# Fitting a minibinder to an ascorbate-specific EIIA protein

The surface we are covering belongs to the ascorbate-specific PTS system EIIA component from Aquiluna. A helix rich in leucine and alanine runs along one side, and beside it lie loops and another helix offering aromatic rings, histidine and lysine. Our binder is a helical protein of 73 residues.

Here is the target: MLSSAFGPNSIAIARERIDWVSAITQAIGLLQLDDRVGIAYLDEVLAANQELGPYFVVAPGIAIVHAKPSRSVKAVGFALLRLDYPVASGSHNDPVKLVFAFCAKDAESHLELLAEFATLLSSEGNVNLLLNASALSEIRDVINA

And here is the starting binder: MEKKFEREVDLLWELFEKYLKKLNPKERKVYAILFYNSAEMELKQSLEDEEDAEAFAAFKKEFDKKAKEVKKQ

Predicted structure:
């Protein structure tokens, strides 16, 4: 369940302009703060980004950064970093404003989380609220609704 | 005995179908996009030899067929 994968540090807004690698780093950092992943997970995500390019950018303005399941995942986790200043990733879906991050321990929890995420993203209303929110509470209300 | 790569592909399909059934048509279209992006990344990182590459190419063809079925709903 998407709401159970969110923790106390799962949502942040980047108020200053940052580059793509910094955005990935900050988004995965939210999972680290909630103790969902160990220190190696960031390196695994950055390696995937470098090796494969911006595969993470799945729709206009939306990235879902993750690595494949590994020992560095302690628990299923989900986070959102919303950028006030959208960033270029190199994708045809640029610029990116919503940087979701997730981690899963195995293929089943991974696919279940993607299904829950599909429900969230299939709502144009919810996506628009996430893109335009000015406060964390607005974002939290969309995720918890 | 199936190779590790082929077992990984089979598991991904099984789980994709399992969770696809739980979604309404609009959600299914989004889910297929998310599934493919994630699965393609993971399988690319798992390639070890030409047999894996052939299985990966077959996965992409099969997904194209499935994506068309999902769009019809």
């Amino acid at each position: 369940m998407l709401s159970s994968a969110f923790g106390p540090n799962s949502i942040a807004i980047a108020r200053e302009r940052i580059d793509w690698v910094s955005a990935i780093t900050q988004a995965i950092g939210l999972l680290q703060l909630d103790d969902r992943v160990g220190i190696a997970y960031l390196d695994e995500v950055l390696a995937a980004n470098q090796e494969l390019g911006p595969y993470f950018v799945v729709a206009p303005g939306i990235a879902i950064v993750h690595a494949k399941p590994s020992r560095s995942v302690k628990a299923v986790g989900f986070a959102l970093l919303r950028l006030d200043y959208p960033v270029a990733s190199g994708s045809h879906n640029d610029p990116v404003k919503l940087v979701f991050a997730f981690c899963a321990k195995d293929a089943e929890s991974h696919l279940e989380l993607l299904a829950e995420f599909a429900t969230l993203l299939s709502s144009e209303g919810n996506v628009n609220l996430l893109l335009n929110a000015s406060a964390l509470s607005e974002i939290r209300d969309v995720i918890n609704a | 005995m199936e190779k590790k790569f082929e077992r990984e592909v089979d598991l991904l399909w099984e789980l994709f179908e399992k969770y696809l059934k739980k979604l309404n048509p609009k959600e299914r279209k989004v889910y297929a996009i998310l599934f493919y992006n994630s699965a393609e990344m993971e399988l690319k990182q798992s390639l070890e030899d030409e047999e894996d590459a052939e299985a990966f190419a077959a996965f992409k063809k099969e997904f194209d067929k499935k994506a068309k079925e999902v769009k019809k709903q």

Every structure and outcome we discuss comes from computer prediction and an assessment of the modelled interface, with nothing measured. In each round, a script makes swaps in the best design so far, which we call the template. Swaps are always in the binder.

## Along the target's leucine-rich helix

Round 1 is L15M+E27D+Y31F+E40D, and this variant is predicted to be a far worse binder than the template. The shorter acids still hydrogen-bond to the target, D27 to T119 and S122, and D40 to Y55. But M15 loses the target's A107, F31 loses L111 and A118, and the binder's K26 lets go of S122. A looser fit along this helix may be the cost.

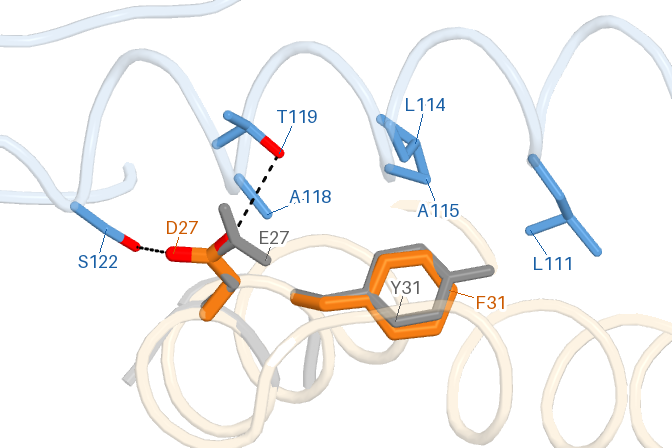
Y31F and E27D near the target's L111, L114, A115, A118, T119 and S122, with old side chains gray, new ones orange and target residues blue. Throughout, dashed lines are the polar contacts of just the one model drawn; some don't hold up in repeat predictions, and the text doesn't count them.

In round 2, E27D+L34Q likely disfavors complex formation, and strongly. The model cannot place this binder reliably. In the template, L34 on the second helix nestles among the target's V58, I64, F117 and A118, where a polar amide would probably find few partners.

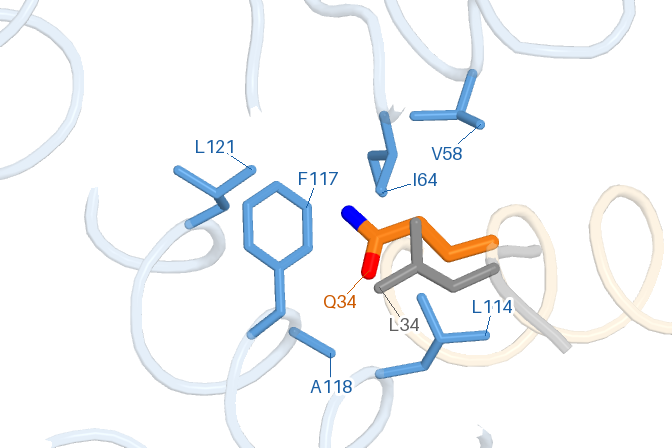
L34Q among the target's V58, I64, L114, F117, A118 and L121.

Now, when it comes to round 3, K3S+Y19F, predicted binding gets better. Position 3 makes no lasting target contact. On the first helix, F19 keeps the target's E108, L111 and E112 but gives up the hydrogen bond to E108 and the contact with A115, while the binder's L11 loses A107. These losses don't explain the gain. Both swaps enter the template.

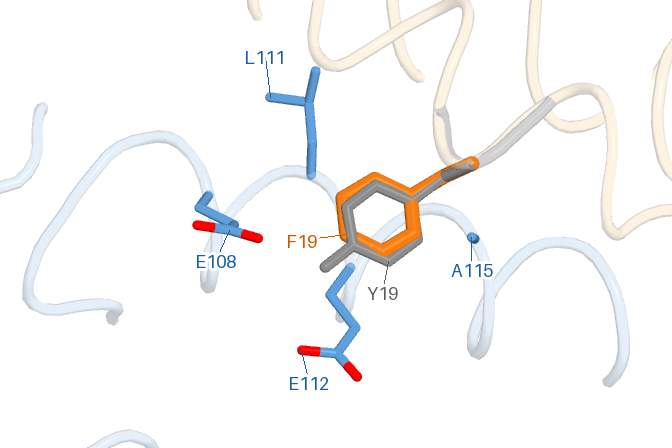
Y19F beside the target's E108, L111, E112 and A115.

## Around the target's histidines and loops

Round 4, L15K+K18N+E27Y+M41Y, is likely a major setback. No dependable complex emerges. The swaps put a charge against the target's L111, remove a salt bridge to E108, replace the acid bonded to T119, and set a rigid ring where flexible methionine fits against L52, F56 and H66. Any of these could hurt.

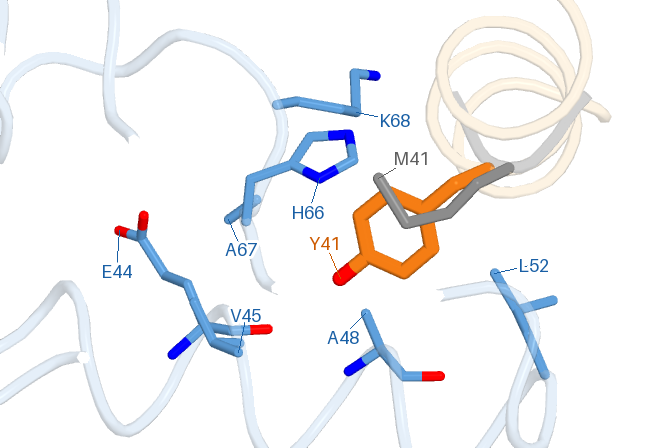
M41Y, laid onto the earlier design's pose, near the target's A48, L52, H66, A67 and K68.

For round 5, our calculations indicate that L34D+E42Q strongly disfavors complex formation. The binder's position is again uncertain. Glutamine could in principle keep E42's hydrogen bond to the target's H110, whereas aspartate at 34 would bury a charge in a greasy pocket, making it the likelier culprit.

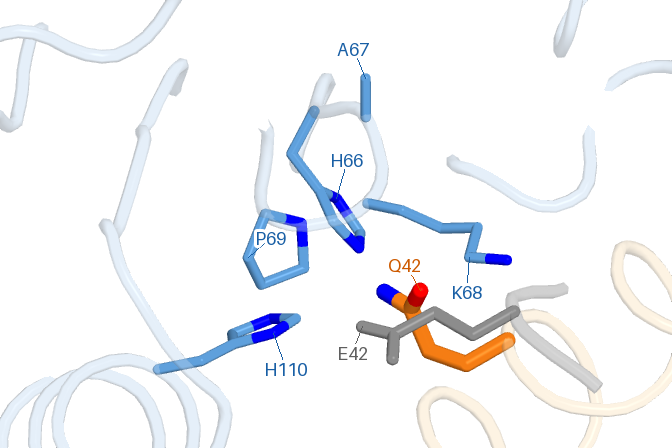
E42Q, laid onto the earlier design's pose, near the target's H66, K68 and H110.

Against the template, round 6's N37A+E42Q+D49T+K72A likely wins on binding. Q42 does keep the bond to the target's H110 and the contact with K68. A37 only grazes Y55 and V58, and positions 49 and 72 stay off the target. The binder's L11, F19 and V30 pick up A107, A115 and L121 respectively, while Y31 loses A118 and L34 loses I64. No single swap can take the credit, and all four go forward.

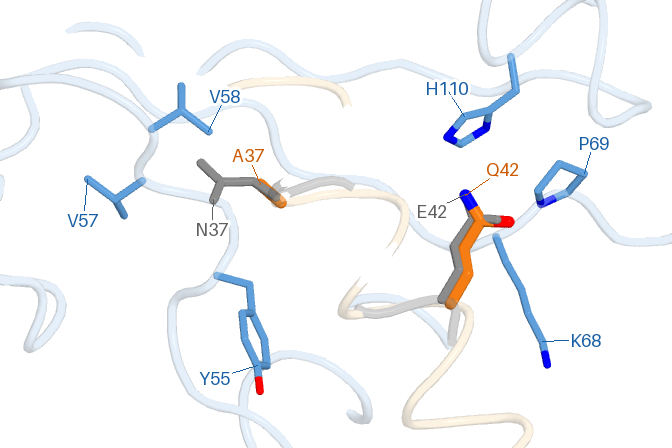
E42Q and N37A with the target's Y55, V58, K68 and H110.

## The binder's first loop and second helix

Round 7's variant, L12F+L23I+K26E+E27K, is a far worse binder than the template by prediction. It yields no trustworthy arrangement. Alongside two changes of hydrophobic shape, it reverses the charges of K26, which bonds to the backbone of the target's S122, and E27, which bonds to T119. Those bonds may need the original side chains.

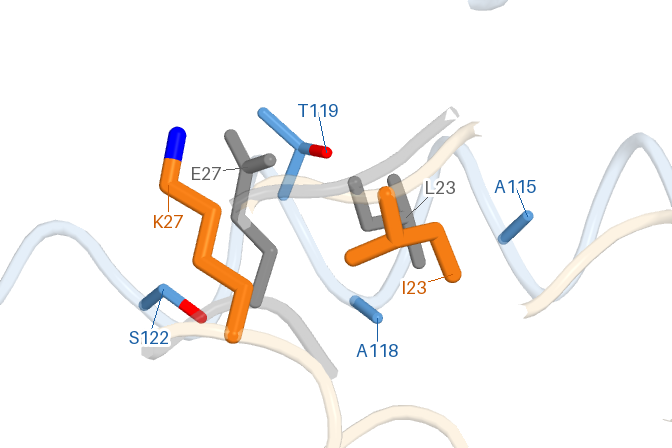
E27K and L23I near the target's A115, A118, T119 and S122.

In round 8, K26E+E48K likely weighs heavily against complex formation. Binder position 48, in a loop, has no stable target contact either way. E26 merely brushes the target's S122, and a new contact between the binder's I33 and the target's V58 does not compensate. Lysine can donate a hydrogen bond to a backbone carbonyl and glutamate cannot, which may explain the loss.

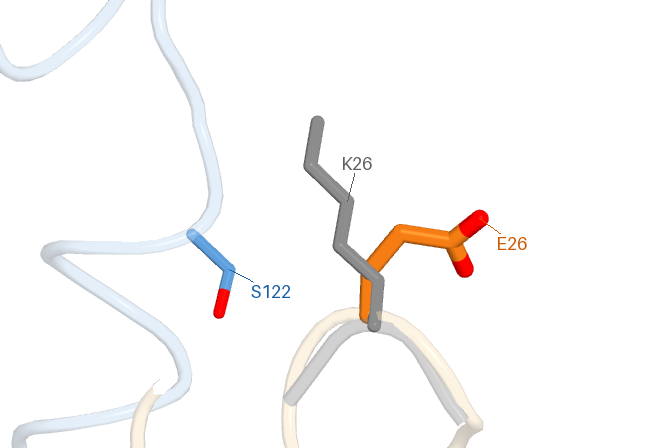
K26E beside the target's S122.

With L23I+Y31I in round 9, predicted binding gets much worse. The model settles on no clear complex. In the template, L23 meets the target's A115, and Y31 spreads over L111, L114 and A115. Isoleucine branches close to the backbone and may not reproduce either shape.

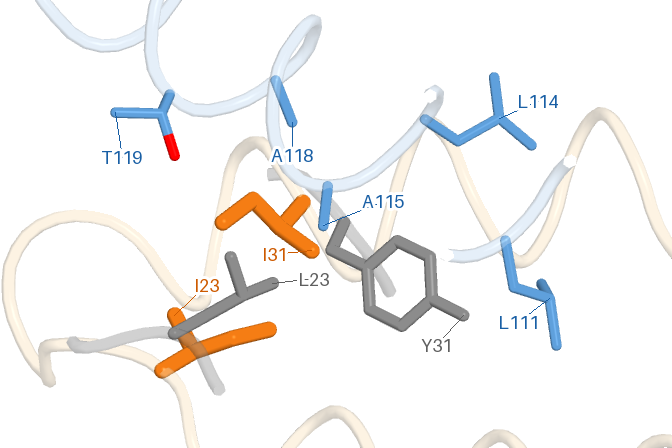
Y31I and L23I near the target's L111, L114, A115 and A118.

## The hydrophobic pocket and its surroundings

Round 10, L34Y+E40F, is likely a severe setback. We get no reliable placement. E40 has no persistent contact in this template, but L34 fills the space between the target's V58, L114, F117 and A118. Tyrosine may be too bulky there.

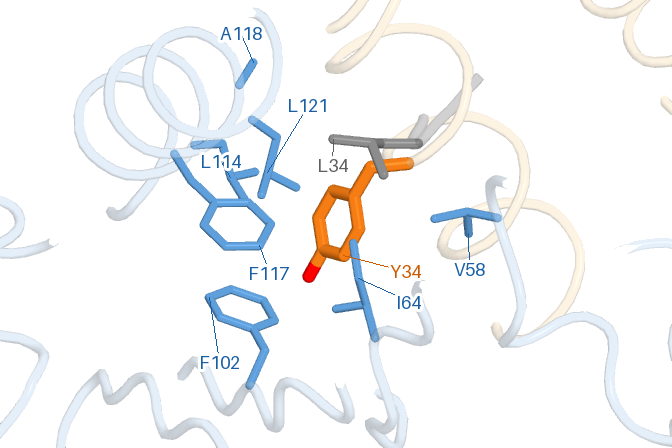
L34Y among the target's V58, I64, F102, L114, F117, A118 and L121.

In round 11, our calculations indicate that F19N+Y31F+A37N+Q42M is roughly neutral toward complex formation. N19 loses the target's E108 and L111, and M42 touches K68 and H110 without a hydrogen bond. Meanwhile F31 adds A118, the binder's L34 regains I64, and N37 stays marginal. Gains and losses may cancel, and the template stands. Notice that Y31F, part of round 1's large drop, is tolerated in this company.

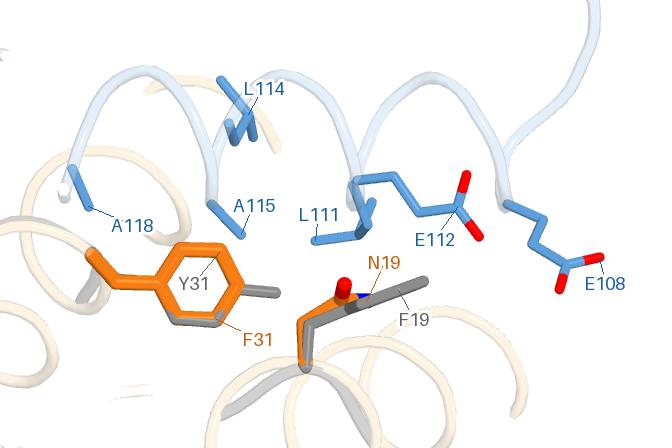
Y31F and F19N along the target's E108, L111, E112, L114, A115 and A118.

Against the template, round 12's E27L+L34Y likely loses by a wide margin. The complex is left unresolved. Leucine cannot make E27's hydrogen bond to the target's T119, and tyrosine again presumably crowds the pocket.

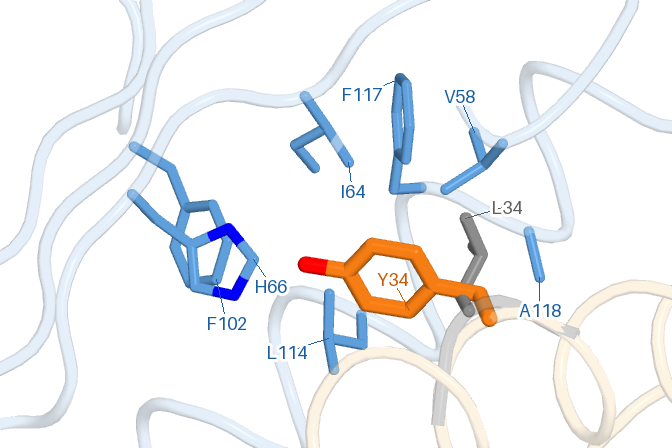
L34Y, laid onto the earlier design's pose, near the target's V58, I64, L114, F117 and A118.

Round 13's variant, L12W+F35Y+E40K+Q42M, is expected to be a worse binder than the template. W12 and Y35 both rest on the target's L111, and K40 reaches Y55. However, M42 lies against A67 and K68 and leaves H110 entirely, while the binder's L11 loses A107 and Y31 loses L111. Since round 11 tolerates M42, the combination may be at fault.

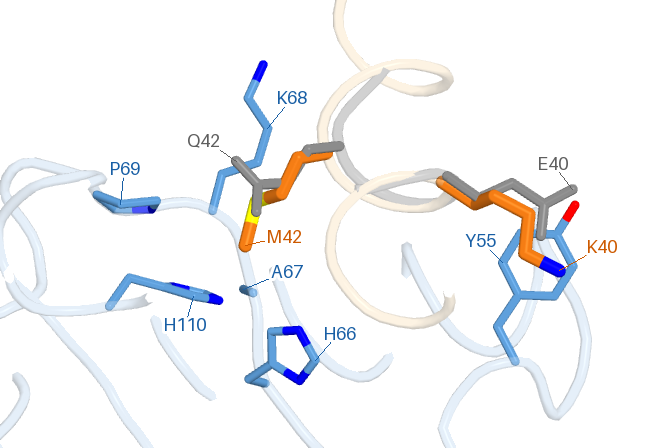
Q42M and E40K near the target's Y55, A67, K68 and H110.

In round 14, V30E+L34Q likely disfavors complex formation sharply. No convincing fit is found. V30 sits a helical turn from L34, against the target's A118, L121 and S122, so making both polar probably strips away much of the hydrophobic contact.

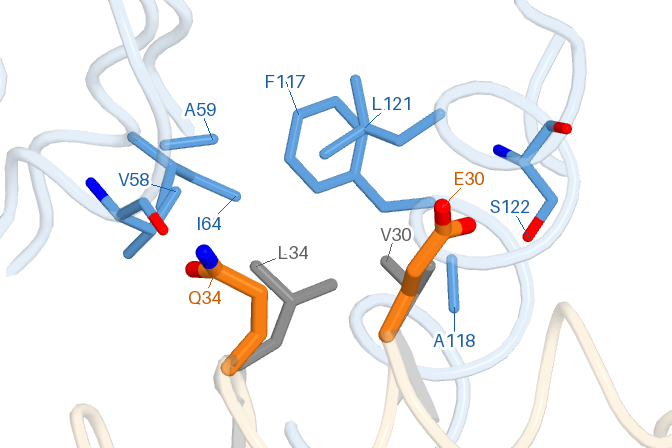
L34Q and V30E, laid onto the earlier design's pose, near the target's V58, F117, A118, L121 and S122.

## The edges of the interface

Now for round 15, L15I+L23F+M41V+Q45F, where predicted binding gets far worse. The binder cannot be positioned with any certainty. Valine may be too short to match M41's reach to the target's L52, H66 and A67. But the swaps also reshape contacts with L111 and A115, and add a ring where Q45 only skims the surface, so the cause stays open.

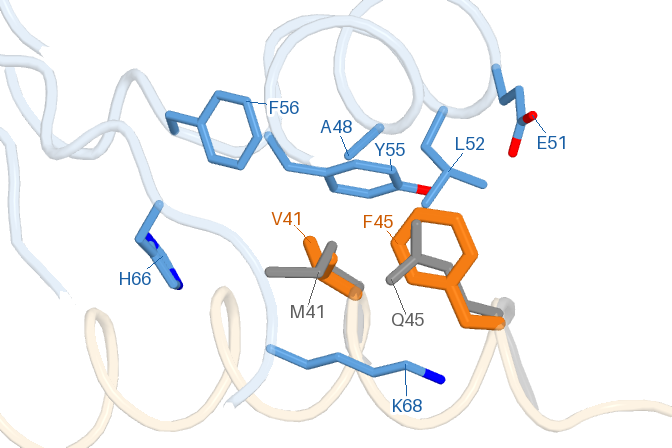
M41V and Q45F, laid onto the earlier design's pose, near the target's A48, E51, L52, H66 and K68.

Round 16, S46D+A55V, is likely an improvement. S46, late in the second helix, hardly reaches the target's K68 in the template, whereas D46 forms a salt bridge with it. That pairing is the plausible reason, although V55, on the binder's third helix and away from the target, could help indirectly. Both join the template.

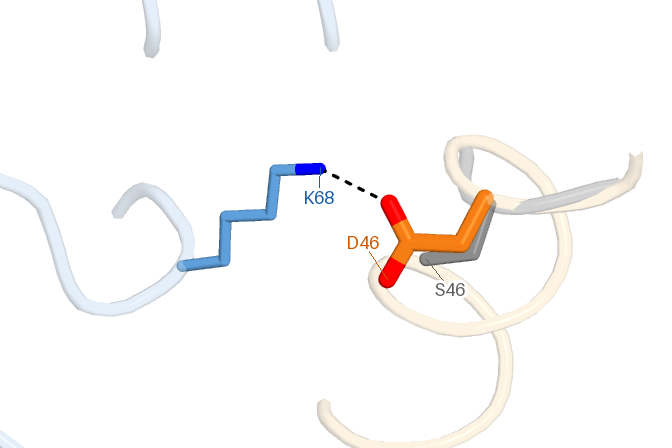
S46D beside the target's K68.

For round 17, our calculations indicate that K18D+F19N disfavors complex formation. D18 abandons the salt bridge to the target's E108, and N19 retains only A115, losing E108, L111 and E112. Because N19 also appears in round 11's tie, the charge reversal is the stronger suspect.

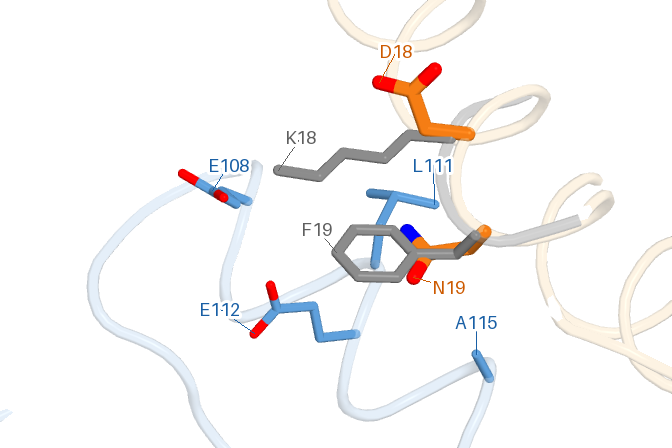
F19N and K18D near the target's E108, L111, E112 and A115.

Against the template, round 18's F16R+K26Y likely loses heavily on binding. Position 16 just skims the target's L111 before and after. Y26 loses the backbone bond to S122, even as the binder's Y31 gains A118 and a bond to the backbone of L111. This echoes round 8, though arginine could also disturb the binder's own core.

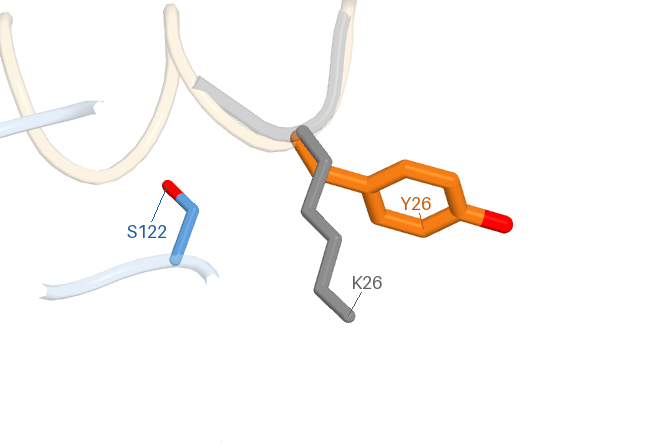
K26Y beside the target's S122.

## What this target wants

The best design comes from round 16 and carries K3S+Y19F+N37A+E42Q+S46D+D49T+A55V+K72A. It is predicted to bind far better than the start, with a confidently modelled interface.

Its sequence is: MESKFEREVDLLWELFEKFLKKLNPKERKVYAILFYASAEMQLKQDLETEEDAEVFAAFKKEFDKKAKEVKAQ

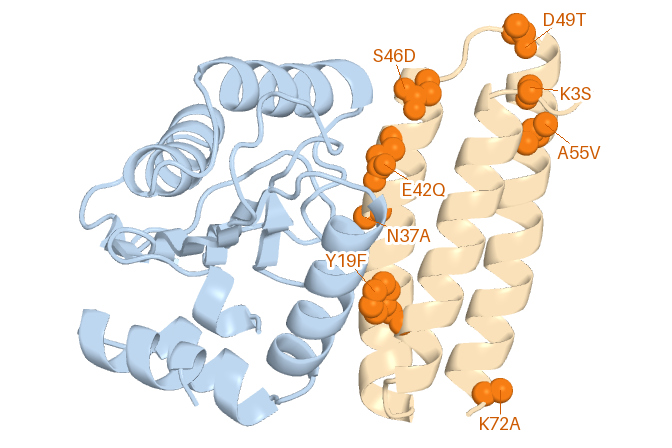
The whole final complex, with the target pale blue, the binder pale orange and side chains that differ from the start as orange spheres.

The predictions favor a hydrophobic centre: leucine at binder position 34 against the target's V58, L114, F117 and A118, with valine at 30 beside it. They favor keeping L15 and L23 along the target's helix, an aromatic ring at 31, and flexible M41 by the target's L52 and H66. Phenylalanine suits 19, though other residues can be tolerated.

Around that centre, they favor matched polar partners: binder K18 for the target's E108, K26 for the backbone of S122, E27 for T119, and D46 for K68. Q42 bonds to the target's H110, as does the untested S38.

They disfavor polar, charged or bulky replacements at 34, reversing the charge at 18, and giving up the lysine at 26. Because swaps always come in groups here, each preference is an inference from the overall pattern.